The target is an HPt domain-containing protein from Kordiimonadaceae.

Target sequence: MPQGDGDFSYADDEELVEQFVSWTSEAVEELKGIVTELSGQELKTDAKSDRIYDLTHNIKGMGGSFNFPLMTTAGSSLCNYIKNLGEGVTVSRKVVEAHVRVFEVVLQHKIQGDGGEKGQALQTRLSNIIAEET

Starting binder sequence: GRDEIIRRLRAEMEIMLAEMREKLGDRIDQKLLDLVEKMAKRSFEDLEKKIKENEHLTEEEIRELAAAFIDNLKSRIQELEDLPDDQ

All structures and effects described here come from computer prediction, not measurement, and real binding may differ.

## Mutant 1: positions 38, 42 and 43

The starting binder is the baseline, and the mutations are lysine 38 to aspartate, arginine 42 to histidine and serine 43 to lysine. Lys38 hydrogen-bonds to the target's Gln19, Arg42 forms salt bridges with its Asp13 and Glu15, and Ser43 rests against its Phe8.

The mutant is predicted to bind much worse and has no reliable placement on the target. Removing positive charge beside an acidic patch is a plausible cause.

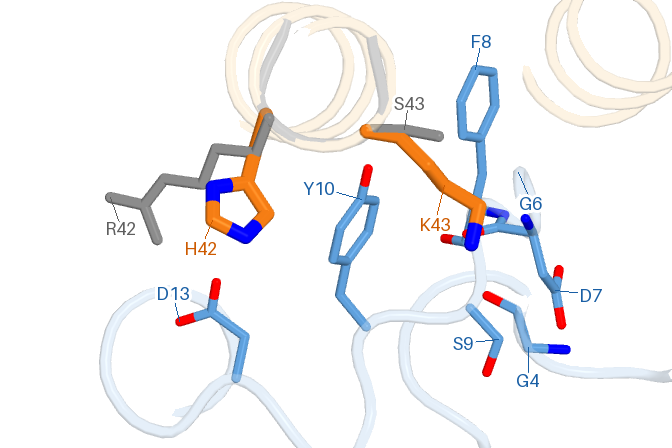
Arginine 42 to histidine and serine 43 to lysine, overlaid on the baseline pose near Phe8, Tyr10 and Asp13, with old side chains gray, new ones orange and target residues blue. Here and below, any dashes link polar atoms that lie close in one sampled model; the text counts only contacts that most of the models share.

## Mutant 2: positions 28 and 35

Isoleucine 28 to proline alters a loop residue touching the target's Asn58. Leucine 35 to isoleucine alters a helix residue nestled among the target's Leu16, Gln19, Phe20, Met62 and Phe66.

The predicted loss is large, and the complex becomes uncertain. Isoleucine branches closer to the backbone than leucine and may fit this mostly hydrophobic pocket poorly, though proline could also distort the loop.

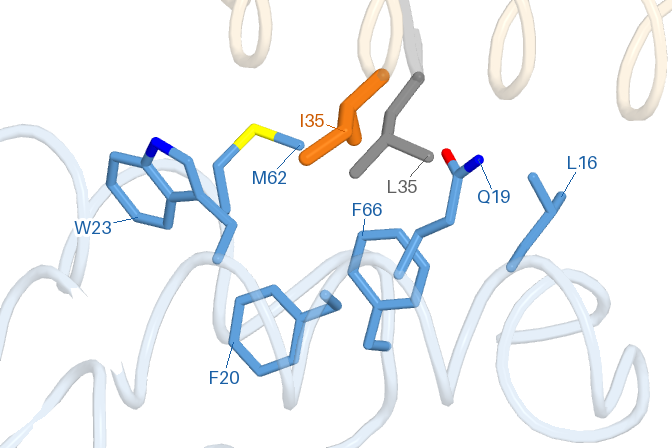
Leucine 35 to isoleucine among the target's Leu16, Phe20, Met62 and Phe66.

## Mutant 3: positions 38, 40 and 50

This mutant combines lysine 38 to tyrosine, alanine 40 to valine and lysine 50 to serine. On the target, Lys38 contacts Leu16 and Gln19, Ala40 grazes Phe8 and Tyr10, and Lys50 pairs with Asp5.

By the model, it is far less likely to bind, and its position is unresolved. Losing both lysines may reduce attraction to the target's acidic N-terminal region.

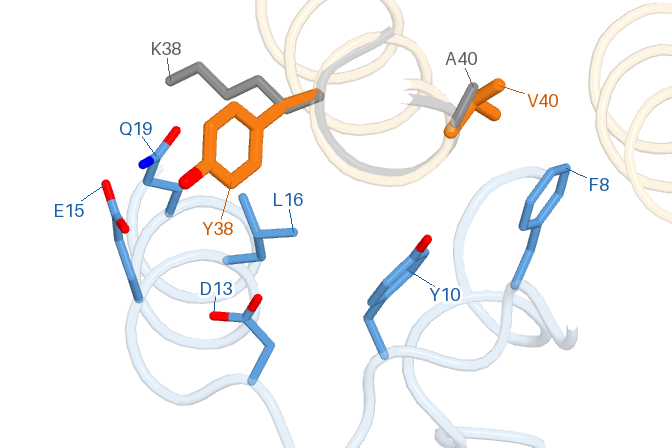
Lysine 38 to tyrosine and alanine 40 to valine, overlaid on the baseline pose near the target's Phe8, Tyr10 and Gln19.

## Mutant 4: positions 80 and 86

The mutations are leucine 80 to tyrosine and aspartate 86 to tryptophan. Leu80 lies against the target's Gly61 and Met62, with a backbone hydrogen bond to His57. Asp86 makes a backbone hydrogen bond to the target's Lys83.

The pair is predicted to impair binding severely, leaving no dependable pose. One or both rings may be too bulky here.

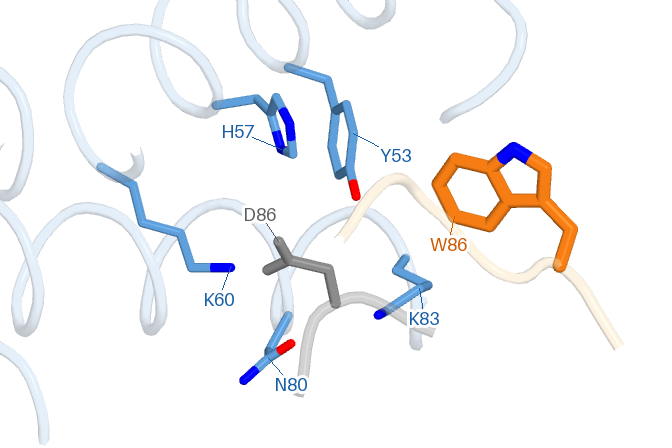
Aspartate 86 to tryptophan, overlaid on the baseline pose near the target's Tyr53, His57 and Lys83.

## Mutant 5: positions 35, 42 and 43

Leucine 35 to valine comes with arginine 42 to phenylalanine and serine 43 to valine. The original residues respectively fill the target's hydrophobic pocket, pair with its Asp13 and Glu15, and touch its Phe8.

A large predicted loss follows, with no trustworthy complex. Valine may underfill the pocket, and phenylalanine cannot form salt bridges.

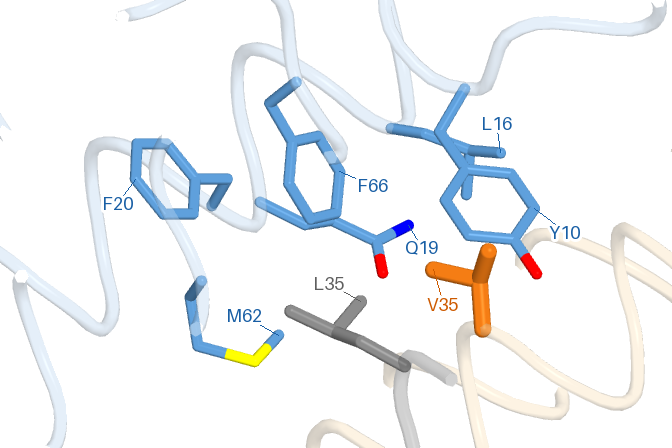
Leucine 35 to valine beside the target's Leu16, Phe20 and Phe66.

## Mutant 6: positions 43 and 86

Serine 43 to leucine changes a contact with the target's Phe8, and aspartate 86 to phenylalanine changes the residue whose backbone bonds to its Lys83.

This mutant is predicted to bind worse. Its placement is too uncertain to explain why, but extra hydrophobic surface is evidently not enough.

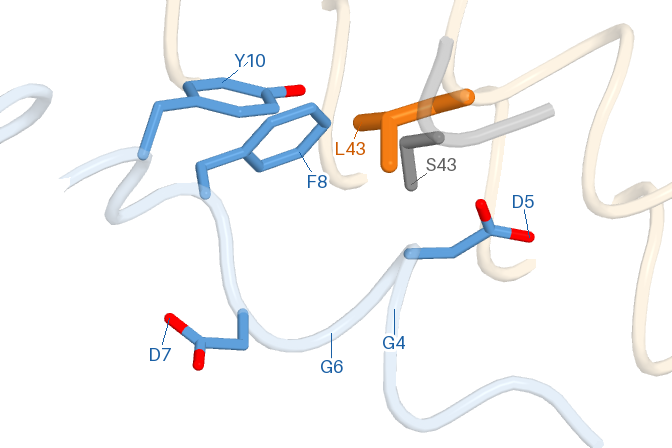
Serine 43 to leucine near the target's Phe8 and Tyr10.

## Mutant 7: positions 28 and 39

The mutations are isoleucine 28 to histidine and methionine 39 to glutamine. Ile28 touches the target's Asn58, while Met39 sits among its Tyr10, Leu16, Ser65 and Phe66.

Predicted binding falls sharply, and no clear pose emerges. Glutamine is close to methionine in length, but its polar amide probably suits these largely nonpolar neighbors poorly. The histidine may contribute too.

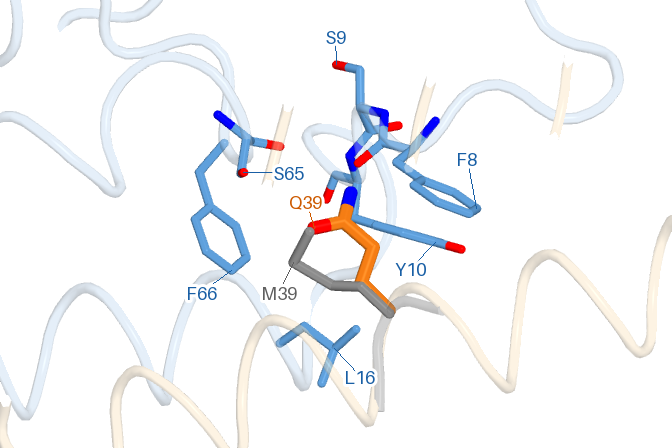
Methionine 39 to glutamine, overlaid on the baseline pose near the target's Tyr10, Leu16 and Phe66.

## Mutant 8: positions 43 and 73

Serine 43 to asparagine and leucine 73 to valine both alter residues that lean on the target's Phe8.

The result is a predicted loss, without a reliable arrangement of the chains. The shorter valine may give Phe8 less support, although the asparagine's effect cannot be separated.

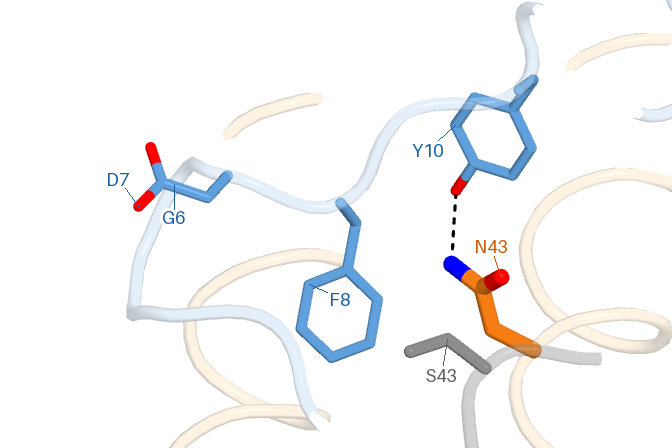
Serine 43 to asparagine near the target's Asp7, Phe8 and Tyr10.

## Mutant 9: positions 31, 38 and 69

Here the mutations are lysine 31 to tryptophan, lysine 38 to serine and phenylalanine 69 to methionine. On the target, Lys31 lies along Trp23, Lys38 reaches Leu16 and Gln19, and Phe69 brushes Gly6.

The mutant is much less likely to bind, by the model, and its pose is unsettled. Lysine offers a slender nonpolar stem and a charged tip, a combination that neither tryptophan nor serine supplies.

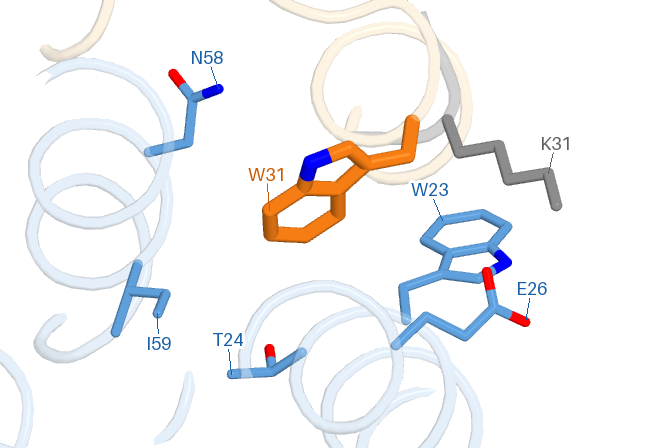
Lysine 31 to tryptophan beside the target's Trp23 and Glu26.

## Mutant 10: positions 35, 39 and 79

Leucine 35 to phenylalanine and methionine 39 to glutamine change residues that share the target's Leu16 and Phe66. Glutamate 79 to aspartate shortens one that skims its Gly61, Gly64 and Ser65.

Together they are predicted to impair binding greatly, and the complex is poorly defined. Added bulk and polarity in the same hydrophobic patch are likely causes.

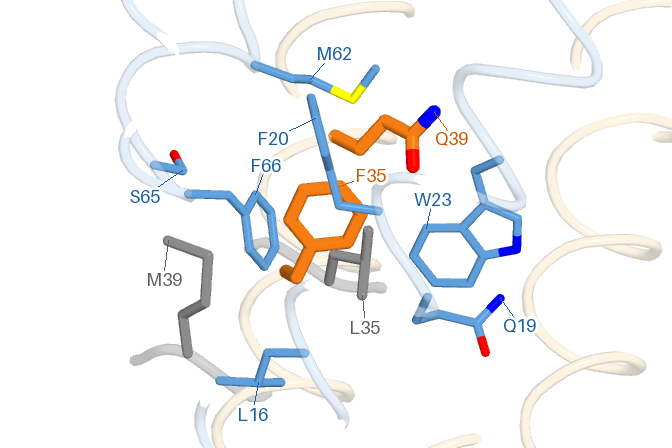
Leucine 35 to phenylalanine and methionine 39 to glutamine near the target's Leu16, Phe20 and Phe66.

## Mutant 11: positions 29 and 81

The mutations are aspartate 29 to serine and glutamate 81 to tyrosine. Asp29 touches and hydrogen-bonds to the target's Trp23, with a backbone bond to Asn58. Glu81 only grazes the target's His57.

The mutant is predicted to bind better and becomes the baseline, with both mutations. The binder shifts, leaving Ser29 in light contact with Trp23 and Tyr81 without a steady partner. Lys31 gains the target's Ser22 and Glu26, and Lys38 adds packing against its Gln19, while Ile28 loses Asn58 and Leu80 loses Gly61 and Met62. The benefit may come from this repositioning, perhaps helped by removing negative charge near Glu26.

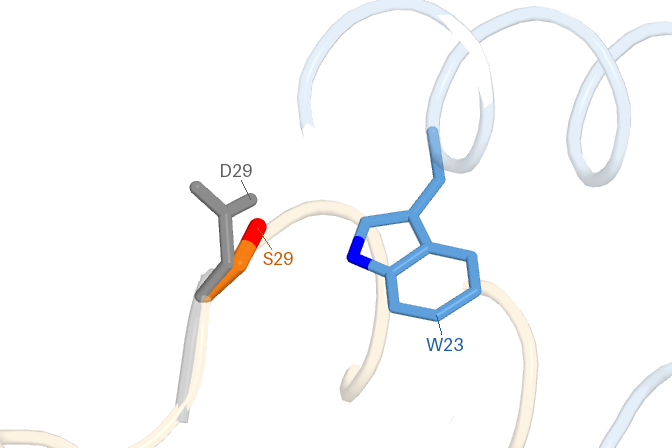
Aspartate 29 to serine beside the target's Trp23, with the previous binder overlaid on the new pose.

## Mutant 12: positions 31 and 76

Lysine 31 to serine is paired with arginine 76 to threonine. Lys31 now lies on the target's Trp23, hydrogen-bonds to Ser22 and forms a salt bridge with Glu26. Arg76 hydrogen-bonds to the target's Ser65.

The pair is predicted to impair binding. Ser31 only skims Trp23, and Thr76 hardly reaches Met62 and Ser65. Both side chains seem too short to replace the lost interactions, even though Leu80 regains Met62.

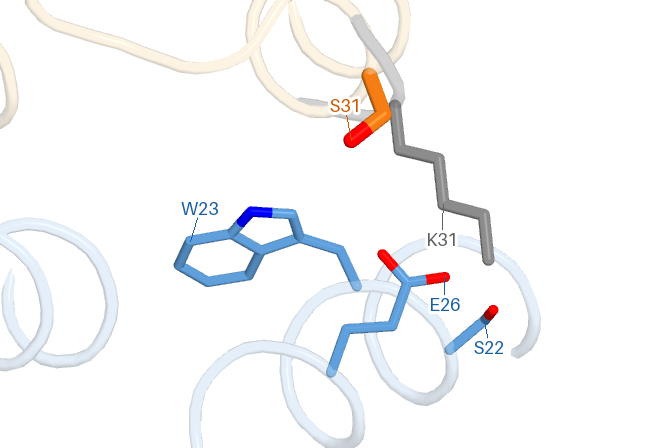
Lysine 31 to serine near the target's Ser22, Trp23 and Glu26.

## Mutant 13: positions 38 and 80

The mutations are lysine 38 to isoleucine and leucine 80 to glutamine. Lys38 contacts the target's Leu16 and hydrogen-bonds to Gln19, whereas Leu80 just brushes its Asn58.

The predicted loss is large, with no credible pose. Isoleucine cannot make the side-chain hydrogen bond, which may matter, but lysine 38 has never changed alone.

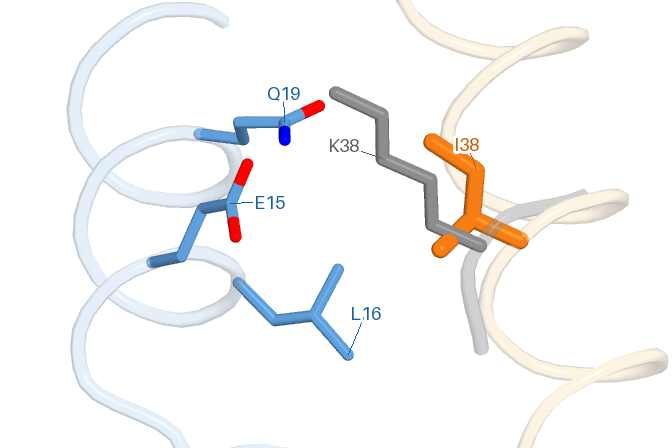
Lysine 38 to isoleucine near the target's Glu15, Leu16 and Gln19.

## Mutant 14: positions 31, 35 and 80

This mutant carries lysine 31 to histidine, leucine 35 to glycine and leucine 80 to phenylalanine. On the target, Lys31 engages Ser22, Trp23 and Glu26, Leu35 fills the pocket, and Leu80 grazes Asn58.

It is predicted to bind far worse and cannot be placed reliably. Glycine would empty the pocket and also tends to destabilize helices, making it a likely contributor.

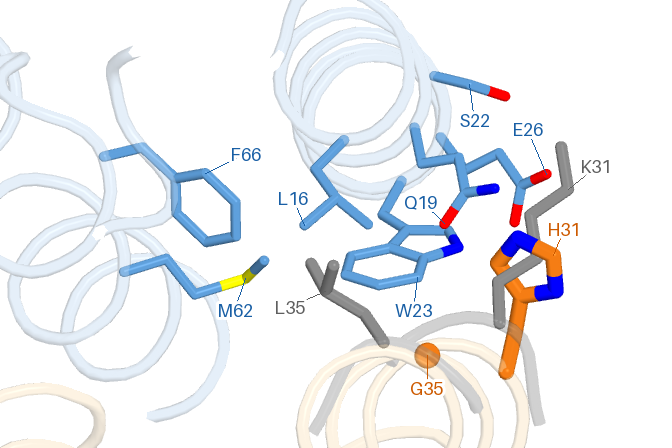
Lysine 31 to histidine and leucine 35 to glycine near the target's Trp23, Glu26 and Phe66.

## Mutant 15: positions 35 and 84

Leucine 35 to valine shortens the residue in the target's pocket. Proline 84 to valine changes a loop residue with no lasting target contact.

The model makes binding far less likely and gives no firm pose. Because Pro84 contributes little directly, suspicion falls on position 35, where smaller, larger and differently branched replacements have all accompanied predicted losses.

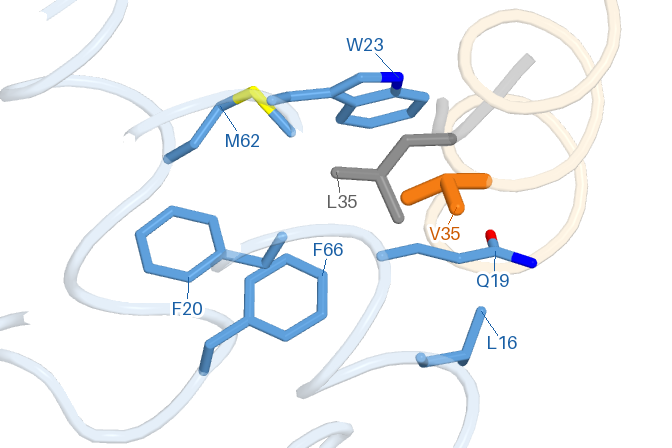
Leucine 35 to valine among the target's Leu16, Phe20, Met62 and Phe66.

## Mutant 16: positions 43 and 76

The mutations are serine 43 to aspartate and arginine 76 to isoleucine. Ser43 hydrogen-bonds to the target's Tyr10, and Arg76 to its Ser65.

This is a predicted gain, and both mutations enter the baseline. Asp43 keeps the Tyr10 bond and presses against Phe8 and Tyr10. Ile76 also meets Tyr10, and the binder's Asn72 gains a hydrogen bond to it, although Met39 loses its backbone bond there and Leu35 loses the target's Met62. Aspartate's charged hydrogen-bond acceptor and isoleucine's nonpolar surface, larger than threonine's, may together hold this ring better.

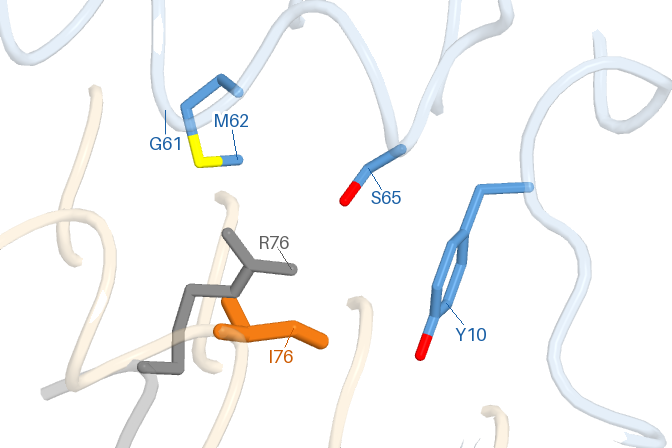
Arginine 76 to isoleucine near the target's Tyr10, Met62 and Ser65.

## Mutant 17: positions 39 and 50

Methionine 39 to phenylalanine alters a residue surrounded by the target's Tyr10, Leu16, Met62 and Phe66. Lysine 50 to asparagine alters one that no longer has a steady target contact.

The mutant is predicted to bind much worse, and its placement is doubtful. With the glutamine mutants, this suggests that position 39 needs flexibility as well as hydrophobicity.

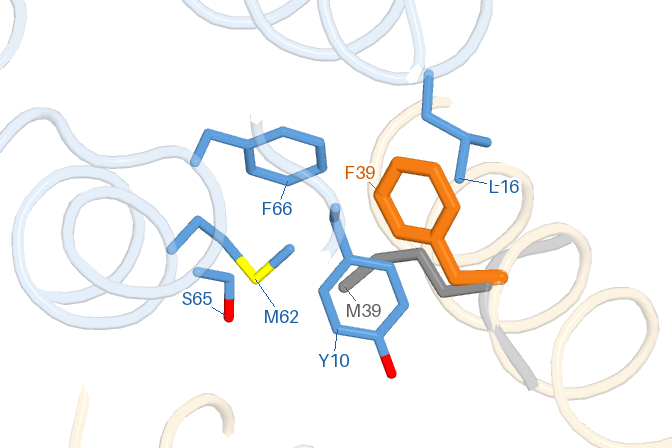
Methionine 39 to phenylalanine, overlaid on the baseline pose near the target's Tyr10, Met62 and Phe66.

## Mutant 18: positions 46, 79 and 83

The mutations are aspartate 46 to lysine, glutamate 79 to tyrosine and leucine 83 to proline. Only Glu79 has steady target contacts, resting on Gly61 and making a backbone hydrogen bond to His57.

They are predicted to improve binding, and all three join the baseline. Tyr79 lies against the target's Met1, His57 and Gly61 and hydrogen-bonds to the latter two. Lys46 grazes the target's Asp7, and Pro83 has no steady contact. Elsewhere, Leu35 regains Met62, Ser29 bonds to Glu26 instead of Trp23, Lys31 loses its salt bridge, and Ile76 leaves Tyr10. Tyr79 is the likeliest contributor, since glycine leaves room for a flat ring, but its effect is not isolated.

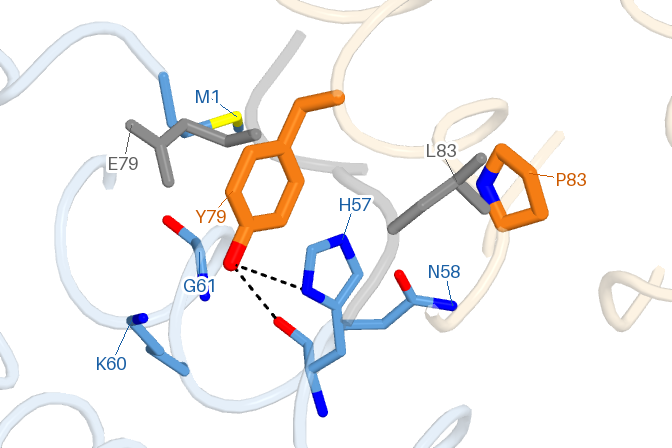
Glutamate 79 to tyrosine and leucine 83 to proline near the target's Met1, His57 and Gly61.

## Mutant 19: positions 32 and 69

The mutations are leucine 32 to methionine and phenylalanine 69 to leucine. Leu32 sits against the target's Trp23, Asn58 and Met62, and Phe69 lightly touches its Phe8.

The outcome is a predicted loss. Met32 keeps Trp23 and Met62 but misses Asn58, and Leu35 loses the target's Gln19. Leu69 now packs against Phe8 and Lys31 recovers its salt bridge, so the contacts give a mixed picture. Leucine's branched shape may fit position 32 better.

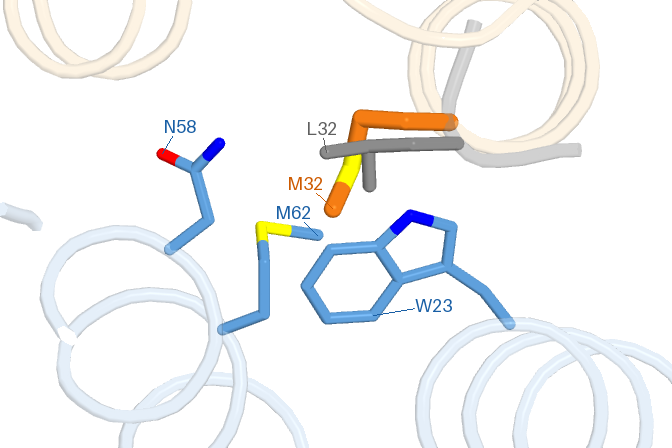
Leucine 32 to methionine among the target's Trp23, Asn58 and Met62.

## What the predictions favor

The best design is mutant 18, which has a confidently modelled interface and is predicted to bind far better than the start. It carries Ser29, Asp43, Lys46, Ile76, Tyr79, Tyr81 and Pro83.

Final binder sequence: GRDEIIRRLRAEMEIMLAEMREKLGDRISQKLLDLVEKMAKRDFEKLEKKIKENEHLTEEEIRELAAAFIDNLKSIIQYLYDPPDDQ

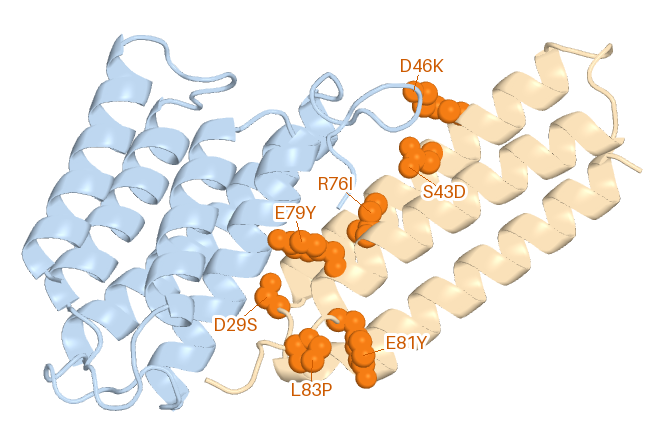
The final complex, with the target pale blue, the binder pale orange and side chains that differ from the start as orange spheres.

The predictions favor a hydrophobic center, with binder Leu32, Leu35 and the flexible Met39 covering the target's Leu16, Phe20, Trp23, Met62 and Phe66. Around it they favor long basic side chains: Lys31 at the target's Ser22 and Trp23, Lys38 at its Gln19, and Arg42 at its Asp13.

The target's N-terminal loop appears to suit a mix of hydrogen bonding and packing, with Asp43 and Asn72 at its Phe8 and Tyr10, and Ile76 at its Met1 and Pro2. A small polar residue is favored at binder position 29, near the target's Glu26, and a hydrogen-bonding ring at 79, over its His57 and Gly61.

The changes to avoid are reshaping Leu35, making position 39 polar or rigid, replacing the basic residues at 31, 38 and 42, and putting rings or glutamine at 80. Since every mutant combines mutations, each of these preferences remains an inference.